Editing a minibinder against a RelE/ParE family toxin

The target is a type II toxin-antitoxin system RelE/ParE family toxin from Neolewinella.

Target sequence: MPTFALNKMELPVTASVEVCWLEIDGSAPFVDFTARMEKSGKRSDLVKLSVLFEEIAHGRQLPRNALKELKGVPAEDDWREYELRKNQIRVYFFLIPPDNNIVVMGEFKKKDKEQRKNITKFREIKAAFKAAYLRGELEEE

Starting binder: QNNELGGKGLPASFRKMMKSRIRRFLKENPDASEDELYSAIYSYASEHAEEYMNEEEFEGYVEYLFYGFSLPRLSR

Computed backbone of the complex, before any changes:
Amino acid sequence: MPTFALNKMELPVTASVEVCWLEIDGSAPFVDFTARMEKSGKRSDLVKLSVLFEEIAHGRQLPRNALKELKGVPAEDDWREYELRKNQIRVYFFLIPPDNNIVVMGEFKKKDKEQRKNITKFREIKAAFKAAYLRGELEEE
Amino acid sequence: QNNELGGKGLPASFRKMMKSRIRRFLKENPDASEDELYSAIYSYASEHAEEYMNEEEFEGYVEYLFYGFSLPRLSR
């Protein structure tokens, strides 16, 4: 059974909304993604993503082309799912009501087939995390 | 190359202590550069390297923590 932790992004703004990245068994797909993007010369896109996370933490409305709510979340699941978009970069996060945004993973989009696989993986991670969260089984910090 | 970042297999208490020290460093040094952050993380991890990690695990964990804590600061 995997262990989960939430790590608050220490954004340089006064936050009204939380943004965290999800740690799974001591590592994080989102952190791996950011490392890959930096090493492949996509730092300018990462800077722009950081700005978008600041806007989320402020509770501000993002540009319509920067944020998409994913369809297909069951009606009984009030944890909404989102796709943050910048160029070919896609970042998947979900919202724990009322205001906790949990960043799970990112990708450099090439093909719709691979994106569908990544969204499936994102949903599997969310489901496992939600089960642990509801049992009170998170590692804190 | 299958290069995994992170603290997989490290005790939860050690991972929490590392994050706590890094958060304290950033709170005490809000203007720290990326190089200063990396050096702090490296220093903190090296205090326990032989107790918990081989060389490859050490390097991967330092890199993981660096990317995790530096992303929110890139907009500066």
């Amino acid at each position: 059974m995997p262990t989960f932790a939430l790590n608050k992004m220490e954004l340089p703004v006064t936050a009204s909304v939380e943004v965290c990245w999800l740690e799974i068994d001591g590592s994080a797909p989102f952190v791996d993604f950011t490392a890959r993007m930096e090493k492949s010369g996509k730092r300018s896109d990462l800077v722009k993503l950081s700005v978008l996370f600041e806007e989320i933490a402020h509770g501000r409305q993002l540009p319509r082309n920067a944020l998409k709510e994913l369809k297909g979340v069951p009606a009984e699941d009030d944890w909404r799912e989102y796709e943050l978009r910048k160029n070919q970069i896609r970042v998947y996060f979900f919202l724990i009501p009322p205001d906790n945004n949990i960043v799970v993973m990112g990708e450099f989009k090439k093909k719709d087939k691979e994106q569908r696989k990544n969204i499936t993986k994102f949903r599997e991670i969310k489901a496992a995390f939600k089960a642990a969260y509801l049992r009170g089984e998170l590692e804190e910090e | 190359q299958n290069n995994e970042l992170g603290g997989k297999g490290l005790p939860a208490s050690f991972r929490k202590m590392m994050k706590s020290r890094i958060r304290r460093f950033l709170k005490e040094n809000p203007d720290a550069s990326e190089d200063e952050l990396y050096s702090a993380i490296y220093s903190y991890a090296s205090e326990h390297a032989e107790e918990y990690m081989n060389e490859e695990e050490f390097e991967g964990y330092v890199e993981y923590l660096f990317y995790g804590f530096s992303l929110p600061r890139l907009s500066r």

All structures and effects on binding are computed estimates, and none has been tested by experiment.

1. Q: The binder's Ser70, in helix 3, has no stable contact with the target. What does p.Ser70Trp do? A: The modelled interface deteriorates sharply, and no reliable binding pose emerges. The bulky ring may be hard to accommodate, but the contacts offer no explanation.

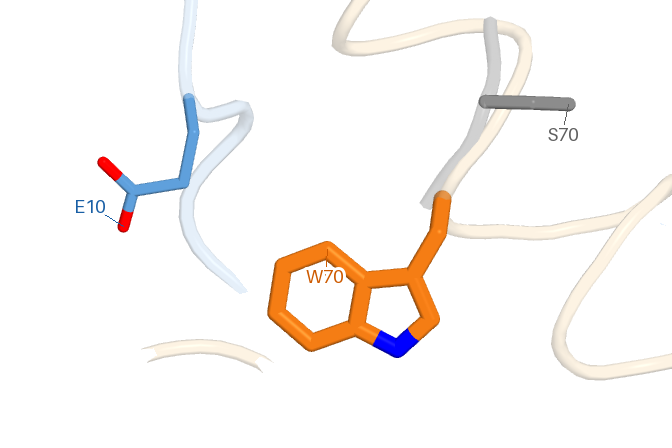
Binder edit p.Ser70Trp overlaid on the earlier pose near target Glu10, with the old side chain gray, the new one orange and target residues blue. Only one of the repeated predictions is pictured each time, with dashes for its possible hydrogen bonds; a bond that most other predictions lack is treated as absent in the text.

2. Q: Binder Leu5 grazes the target, Arg15 forms salt bridges with target Glu23 and Glu139, Arg23 bonds to Asn7 and Glu141, and Leu71 rests against Phe30, Thr34, Leu46 and Phe53. How does p.Leu5Ile + p.Arg15Tyr + p.Arg23Trp + p.Leu71Ile fare? A: Predicted affinity is far lower, with no dependable pose. Removing two positive charges opposite glutamates may contribute, though no edit is isolated.

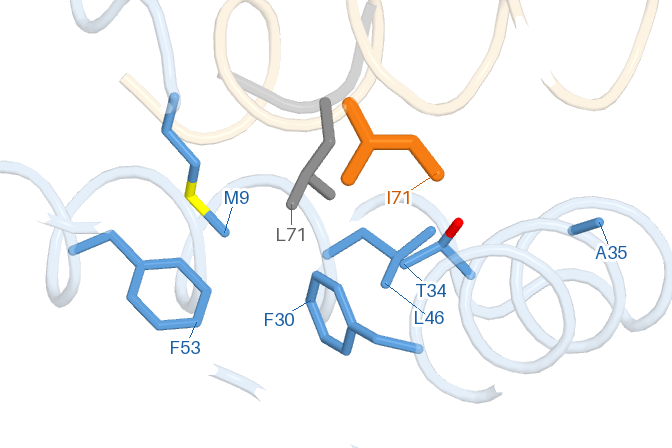
p.Leu71Ile overlaid on the earlier pose, among target Met9, Phe30, Thr34, Leu46 and Phe53.

3. Q: Binder Gln1, Glu57 and Ser70 make no lasting target contacts, while Leu71 occupies that largely hydrophobic pocket. What about p.Gln1Asn + p.Glu57Gln + p.Ser70Trp + p.Leu71Phe? A: The modelled interface improves, and this becomes the working design. Phe71 adds contacts with target Met9 and Leu49, Trp70 brushes Arg43, and the other two remain uninvolved. A better-filled pocket is plausible, but the gain belongs to the set.

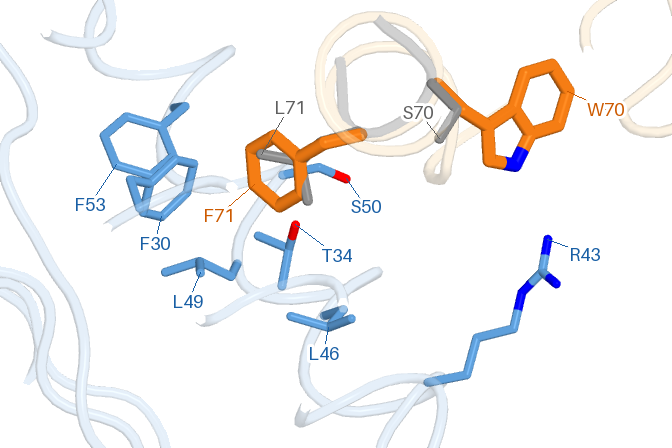
p.Leu71Phe + p.Ser70Trp, with target Phe30, Thr34, Arg43, Leu49 and Phe53.

4. Q: Binder Arg15, in helix 1, lies against target Gly26 and pairs with Glu23 and Glu139. What does p.Arg15Tyr do alone? A: The modelled interface deteriorates badly, leaving no credible pose. A neutral ring cannot form salt bridges, which probably accounts for much of the loss.

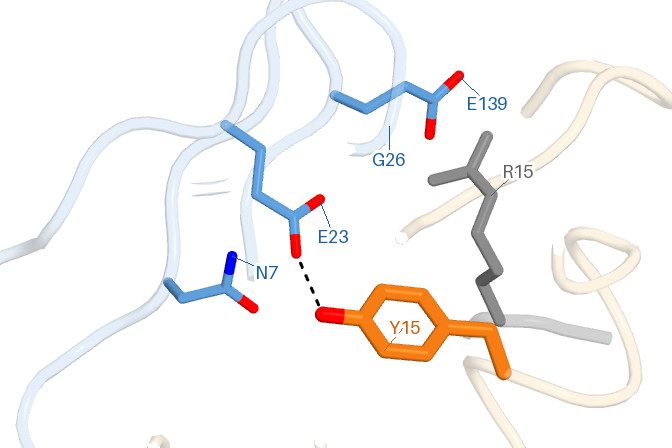
p.Arg15Tyr near target Glu23, Gly26 and Glu139.

5. Q: Binder Phe71 touches target Met9, Phe30, Thr34, Leu49, Ser50 and Phe53. How does the pocket take p.Phe71His? A: Predicted affinity is much lower. Histidine hydrogen-bonds to Ser50 and the Leu46 backbone but loses Met9 and Leu49. Those bonds apparently do not repay the cost of placing a smaller, polar ring among hydrophobic side chains.

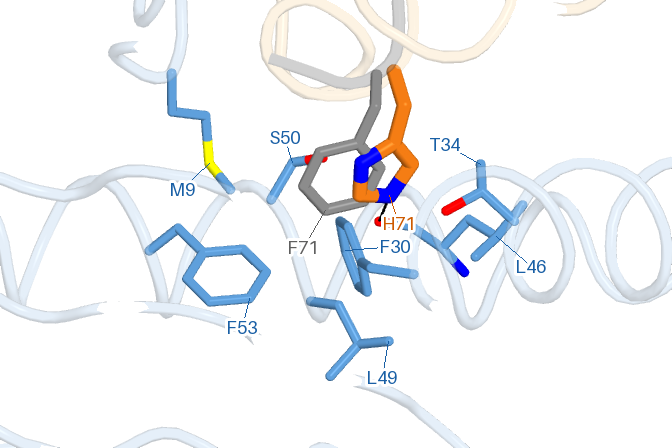
p.Phe71His among target Met9, Phe30, Leu46, Leu49, Ser50 and Phe53.

6. Q: And p.Phe71Tyr, which adds a hydroxyl to the binder's ring in the same pocket? A: Predicted affinity is lower. Tyrosine keeps phenylalanine's partners, touches target Leu46 and hydrogen-bonds to the Ser50 backbone. The hydroxyl may be crowded or costly to strip of water, so more contacts need not mean a better fit.

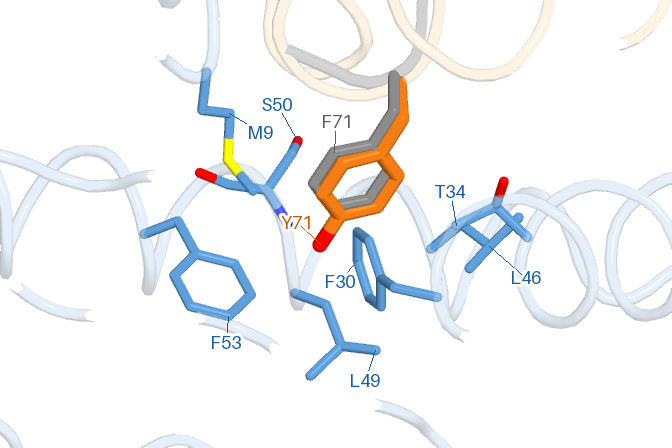
p.Phe71Tyr among target Phe30, Leu46, Ser50 and Phe53.

7. Q: Binder Lys8 skims the target's loop at Gly26, Arg15 holds its two glutamates, Gly68 lightly touches Trp21 and Val31, and Leu74 leans on Leu46 and Val47. What follows from p.Lys8Arg + p.Arg15His + p.Gly68Ile + p.Leu74Ser? A: The modelled interface deteriorates severely, and the binder's placement becomes uncertain. Mostly uncharged histidine and small, polar serine could each weaken an anchor, but their effects cannot be separated.

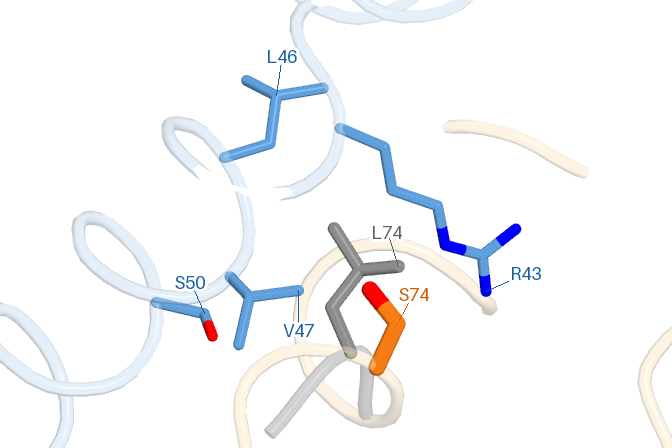
p.Leu74Ser overlaid on the earlier pose, near target Arg43, Leu46, Val47 and Ser50.

8. Q: Binder Arg15 pairs with target Glu23 and Glu139, Arg23 with Glu10 and Glu141, and Glu63 with Lys39, while Arg76 touches Pro12. What about p.Arg15Phe + p.Arg23Met + p.Glu63Asp + p.Arg76Ala? A: Predicted affinity is far lower, without a trustworthy pose. Three positive charges disappear together. Losing Arg15 is a reasonable suspect, given design 4.

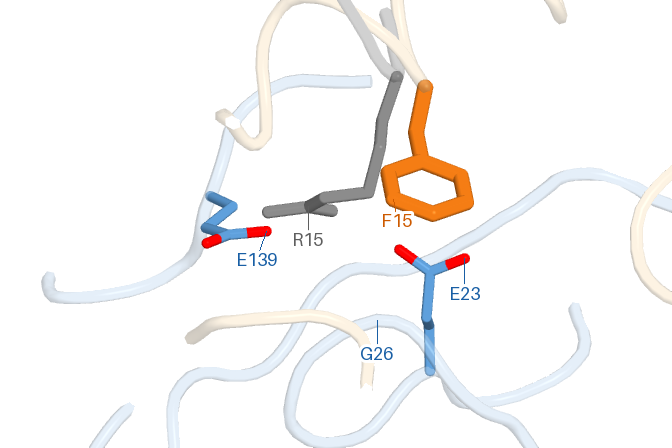
p.Arg15Phe overlaid on the earlier pose, beside target Glu23, Gly26 and Glu139.

9. Q: What happens with p.Arg23Val alone, at the helix 1 position where the binder bridges target Glu10 and Glu141? A: Predicted affinity is essentially unchanged, and the working design keeps arginine. Valine merely rests against Glu10. These salt bridges seem to add little, perhaps because water competes for the charges.

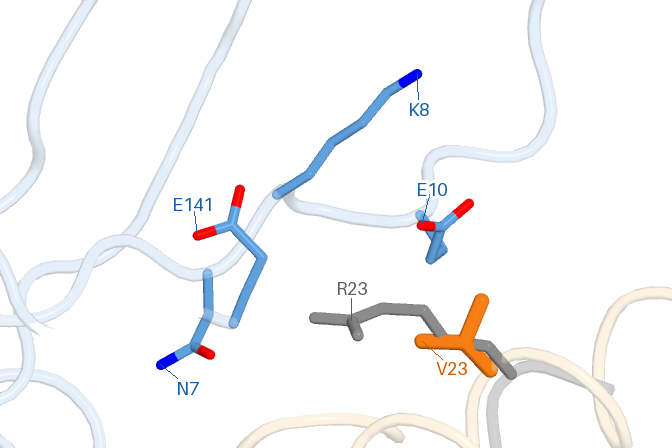
p.Arg23Val near target Asn7, Glu10 and Glu141.

10. Q: Binder Gly68, in helix 3, only just reaches target Trp21 and Val31. What does p.Gly68Asn bring? A: The modelled interface improves, and the edit joins the working design. Asparagine settles against both residues and hydrogen-bonds to target Asn7. A side chain probably fills space that glycine leaves empty, and may steady the helix.

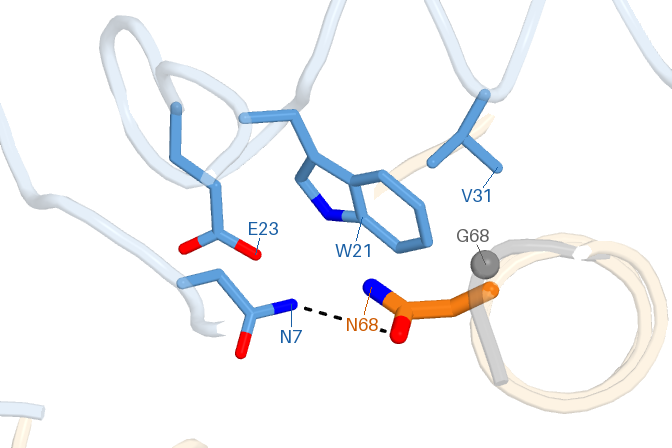
p.Gly68Asn with target Asn7, Trp21, Glu23 and Val31.

11. Q: Binder Asn68 now touches target Trp21 and Val31 and bonds to Asn7. How does p.Asn68Ala compare? A: Predicted affinity is higher, so alanine enters the working design. The hydrogen bond goes, but both packing contacts stay, and binder Tyr64 also meets Trp21. A small, nonpolar, helix-favoring residue appears to matter more here than the bond.

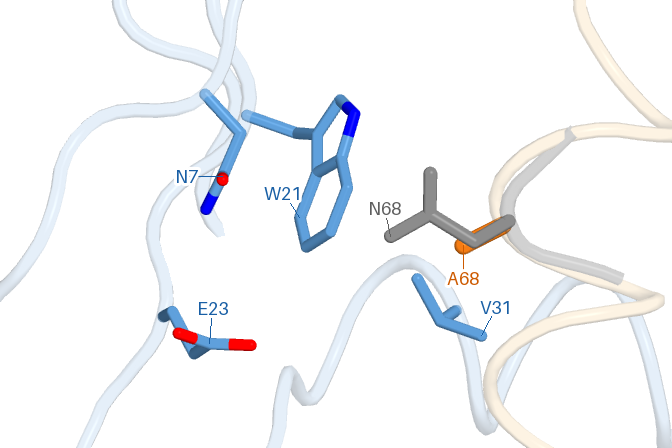
p.Asn68Ala with target Asn7, Trp21, Glu23 and Val31.

12. Q: Binder Glu63, in helix 3, forms a salt bridge with target Lys39. What comes of shortening it with p.Glu63Asp? A: The modelled interface holds roughly level, and glutamate stays. Aspartate makes no persistent target contact, which suggests that this bridge contributes little.

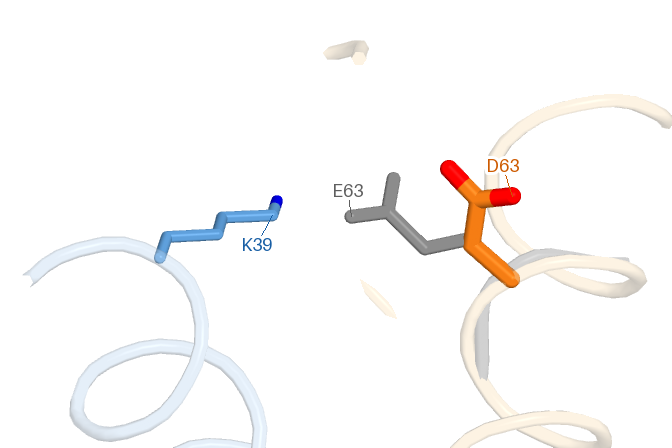
p.Glu63Asp near target Lys39.

13. Q: Binder Glu4 has no regular partner, Glu34 and Glu63 pair with target Arg43 and Lys39, and Phe71 fills the pocket. What does p.Glu4Arg + p.Glu34Asn + p.Glu63Arg + p.Phe71Trp do? A: The modelled interface deteriorates. Both salt bridges vanish, neither new arginine engages the target, and Trp71 keeps the pocket contacts except Leu46. Altered charge or an oversized ring could be responsible.

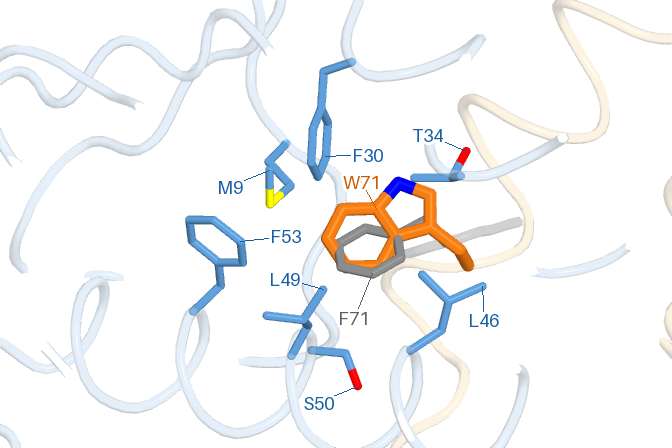
p.Phe71Trp among target Met9, Phe30, Leu46, Leu49 and Phe53.

14. Q: Binder Phe71 spans the target's pocket from Met9 to Phe53. What about p.Phe71Ala? A: Predicted affinity is lower. Alanine reaches only target Thr34, presumably leaving a cavity. The loss is smaller than with histidine, hinting that misplaced polarity costs more here than empty space.

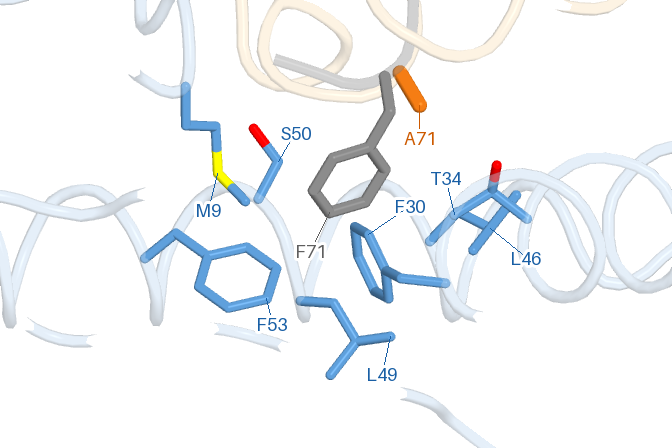
p.Phe71Ala among target Met9, Phe30, Thr34 and Phe53.

15. Q: Next door, binder Pro72 nestles against target Met9, Glu10 and Leu11. How does p.Pro72Tyr fare? A: The modelled interface deteriorates. Tyrosine retains Glu10 and Leu11 but loses Met9. Proline's compact ring may fit this loop better, and its restricted backbone may help position Phe71.

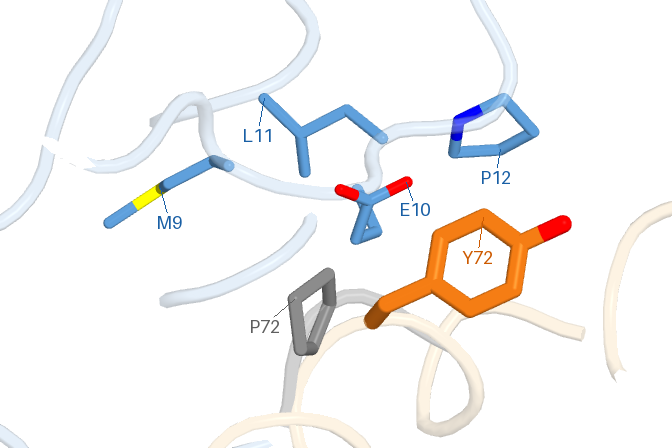
p.Pro72Tyr beside target Met9, Glu10, Leu11 and Pro12.

16. Q: Binder Arg15 pairs with target Glu23 and Glu139, Glu34 pairs with Arg43, Tyr67 covers Ala35, Glu38 and Lys39, and Phe69 touches Glu10. What about p.Arg15Glu + p.Glu34Gln + p.Tyr67Leu + p.Phe69Tyr? A: Predicted affinity is markedly lower. Gln34 hydrogen-bonds to Arg43 and Tyr69 adds Trp21, but Leu67 keeps only Ala35, and Glu15 sits near the like-charged Glu23. Repulsion and lost packing are both plausible causes.

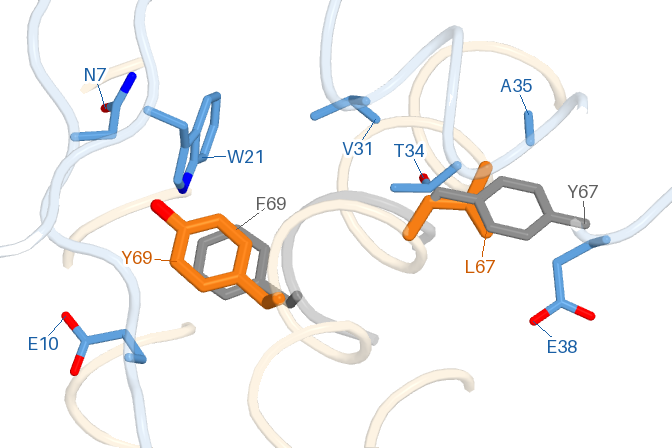
p.Tyr67Leu + p.Phe69Tyr, with target Glu10, Trp21, Ala35 and Glu38.

17. Q: Binder Trp70 now lies against target Glu38 and Leu46. What does the reversion p.Trp70Ser do? A: Predicted affinity hardly moves, and the working design retains tryptophan. Serine loses both contacts, so they appear dispensable. This indirectly points to Phe71 as the main gain in design 3, while leaving design 1 unexplained.

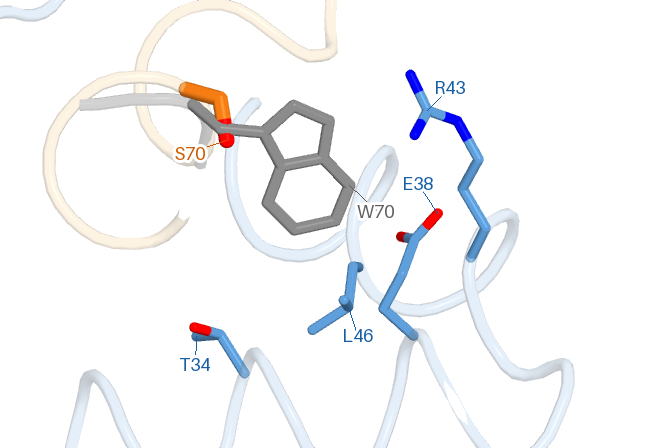
p.Trp70Ser near target Thr34, Glu38, Arg43 and Leu46.

18. Q: How does p.Arg15Leu fare, putting an aliphatic side chain where the binder's arginine meets target Glu23, Glu139 and Gly26? A: The modelled interface deteriorates, though less than with tyrosine. Leucine only brushes Gly26, and binder Lys16 also loses its salt bridge to target Glu140. This acidic site seems to need a positive charge.

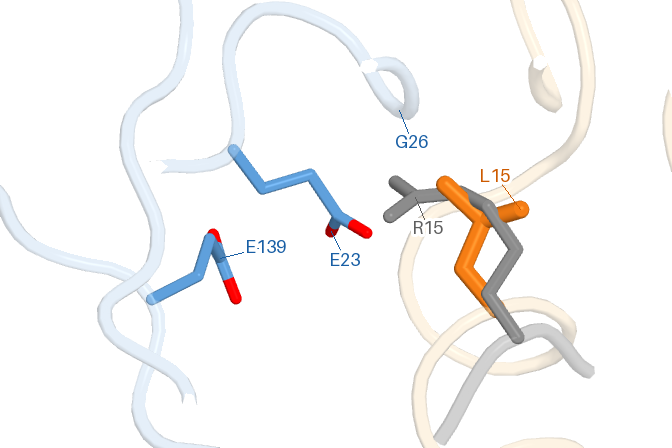
p.Arg15Leu near target Glu23, Gly26 and Glu139.

19. Q: Binder Asn1, Arg24 and Glu50 have no sustained target contacts, while Trp70 touches Glu38 and Leu46. What does p.Asn1Gln + p.Arg24Lys + p.Glu50Asp + p.Trp70Ser do? A: Predicted affinity stays about the same, and the working design stands. None of the new residues engages the target, consistent with tolerance for conservative surface edits and for serine at position 70.

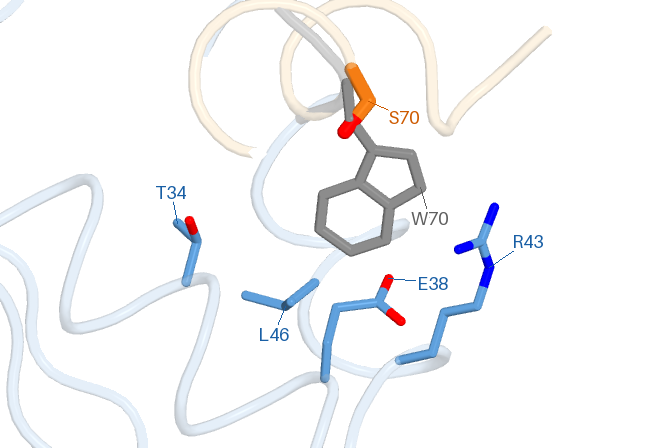
p.Trp70Ser with target Thr34, Glu38, Arg43 and Leu46.

The best overall is design 11, which carries p.Gln1Asn + p.Glu57Gln + p.Gly68Ala + p.Ser70Trp + p.Leu71Phe. Its interface is modelled with confidence, and its predicted affinity is far higher than the starting binder's.

Final binder: NNNELGGKGLPASFRKMMKSRIRRFLKENPDASEDELYSAIYSYASEHAEEYMNEEQFEGYVEYLFYAFWFPRLSR

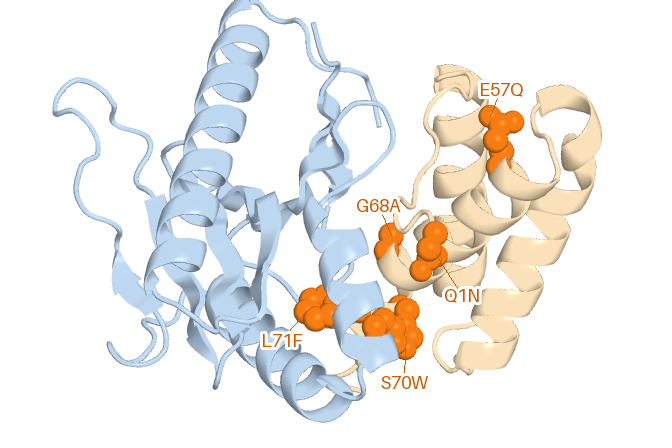
The whole final complex, with the target pale blue, the binder pale orange and side chains that differ from the start as orange spheres.

Against this target, the predictions favor a hydrophobic anchor paired with a charged one. Binder position 71 suits phenylalanine, in the pocket lined by target Met9, Phe30, Leu46, Leu49 and Phe53. Position 15 suits arginine, reaching target Glu23 and Glu139. Around these, the models prefer small, nonpolar alanine at 68, against target Trp21 and Val31, and compact proline at 72. Binder Tyr64, Tyr67 and Leu74 extend the packing, although none is tested alone.

Binder positions 23, 63 and 70 tolerate the single edits tried in their working designs, despite losing contacts, with the caveat that Trp70 fares badly in the starting binder. The predictions argue against neutral or acidic residues at 15, polar rings or a very small side chain at 71, and tyrosine at 72.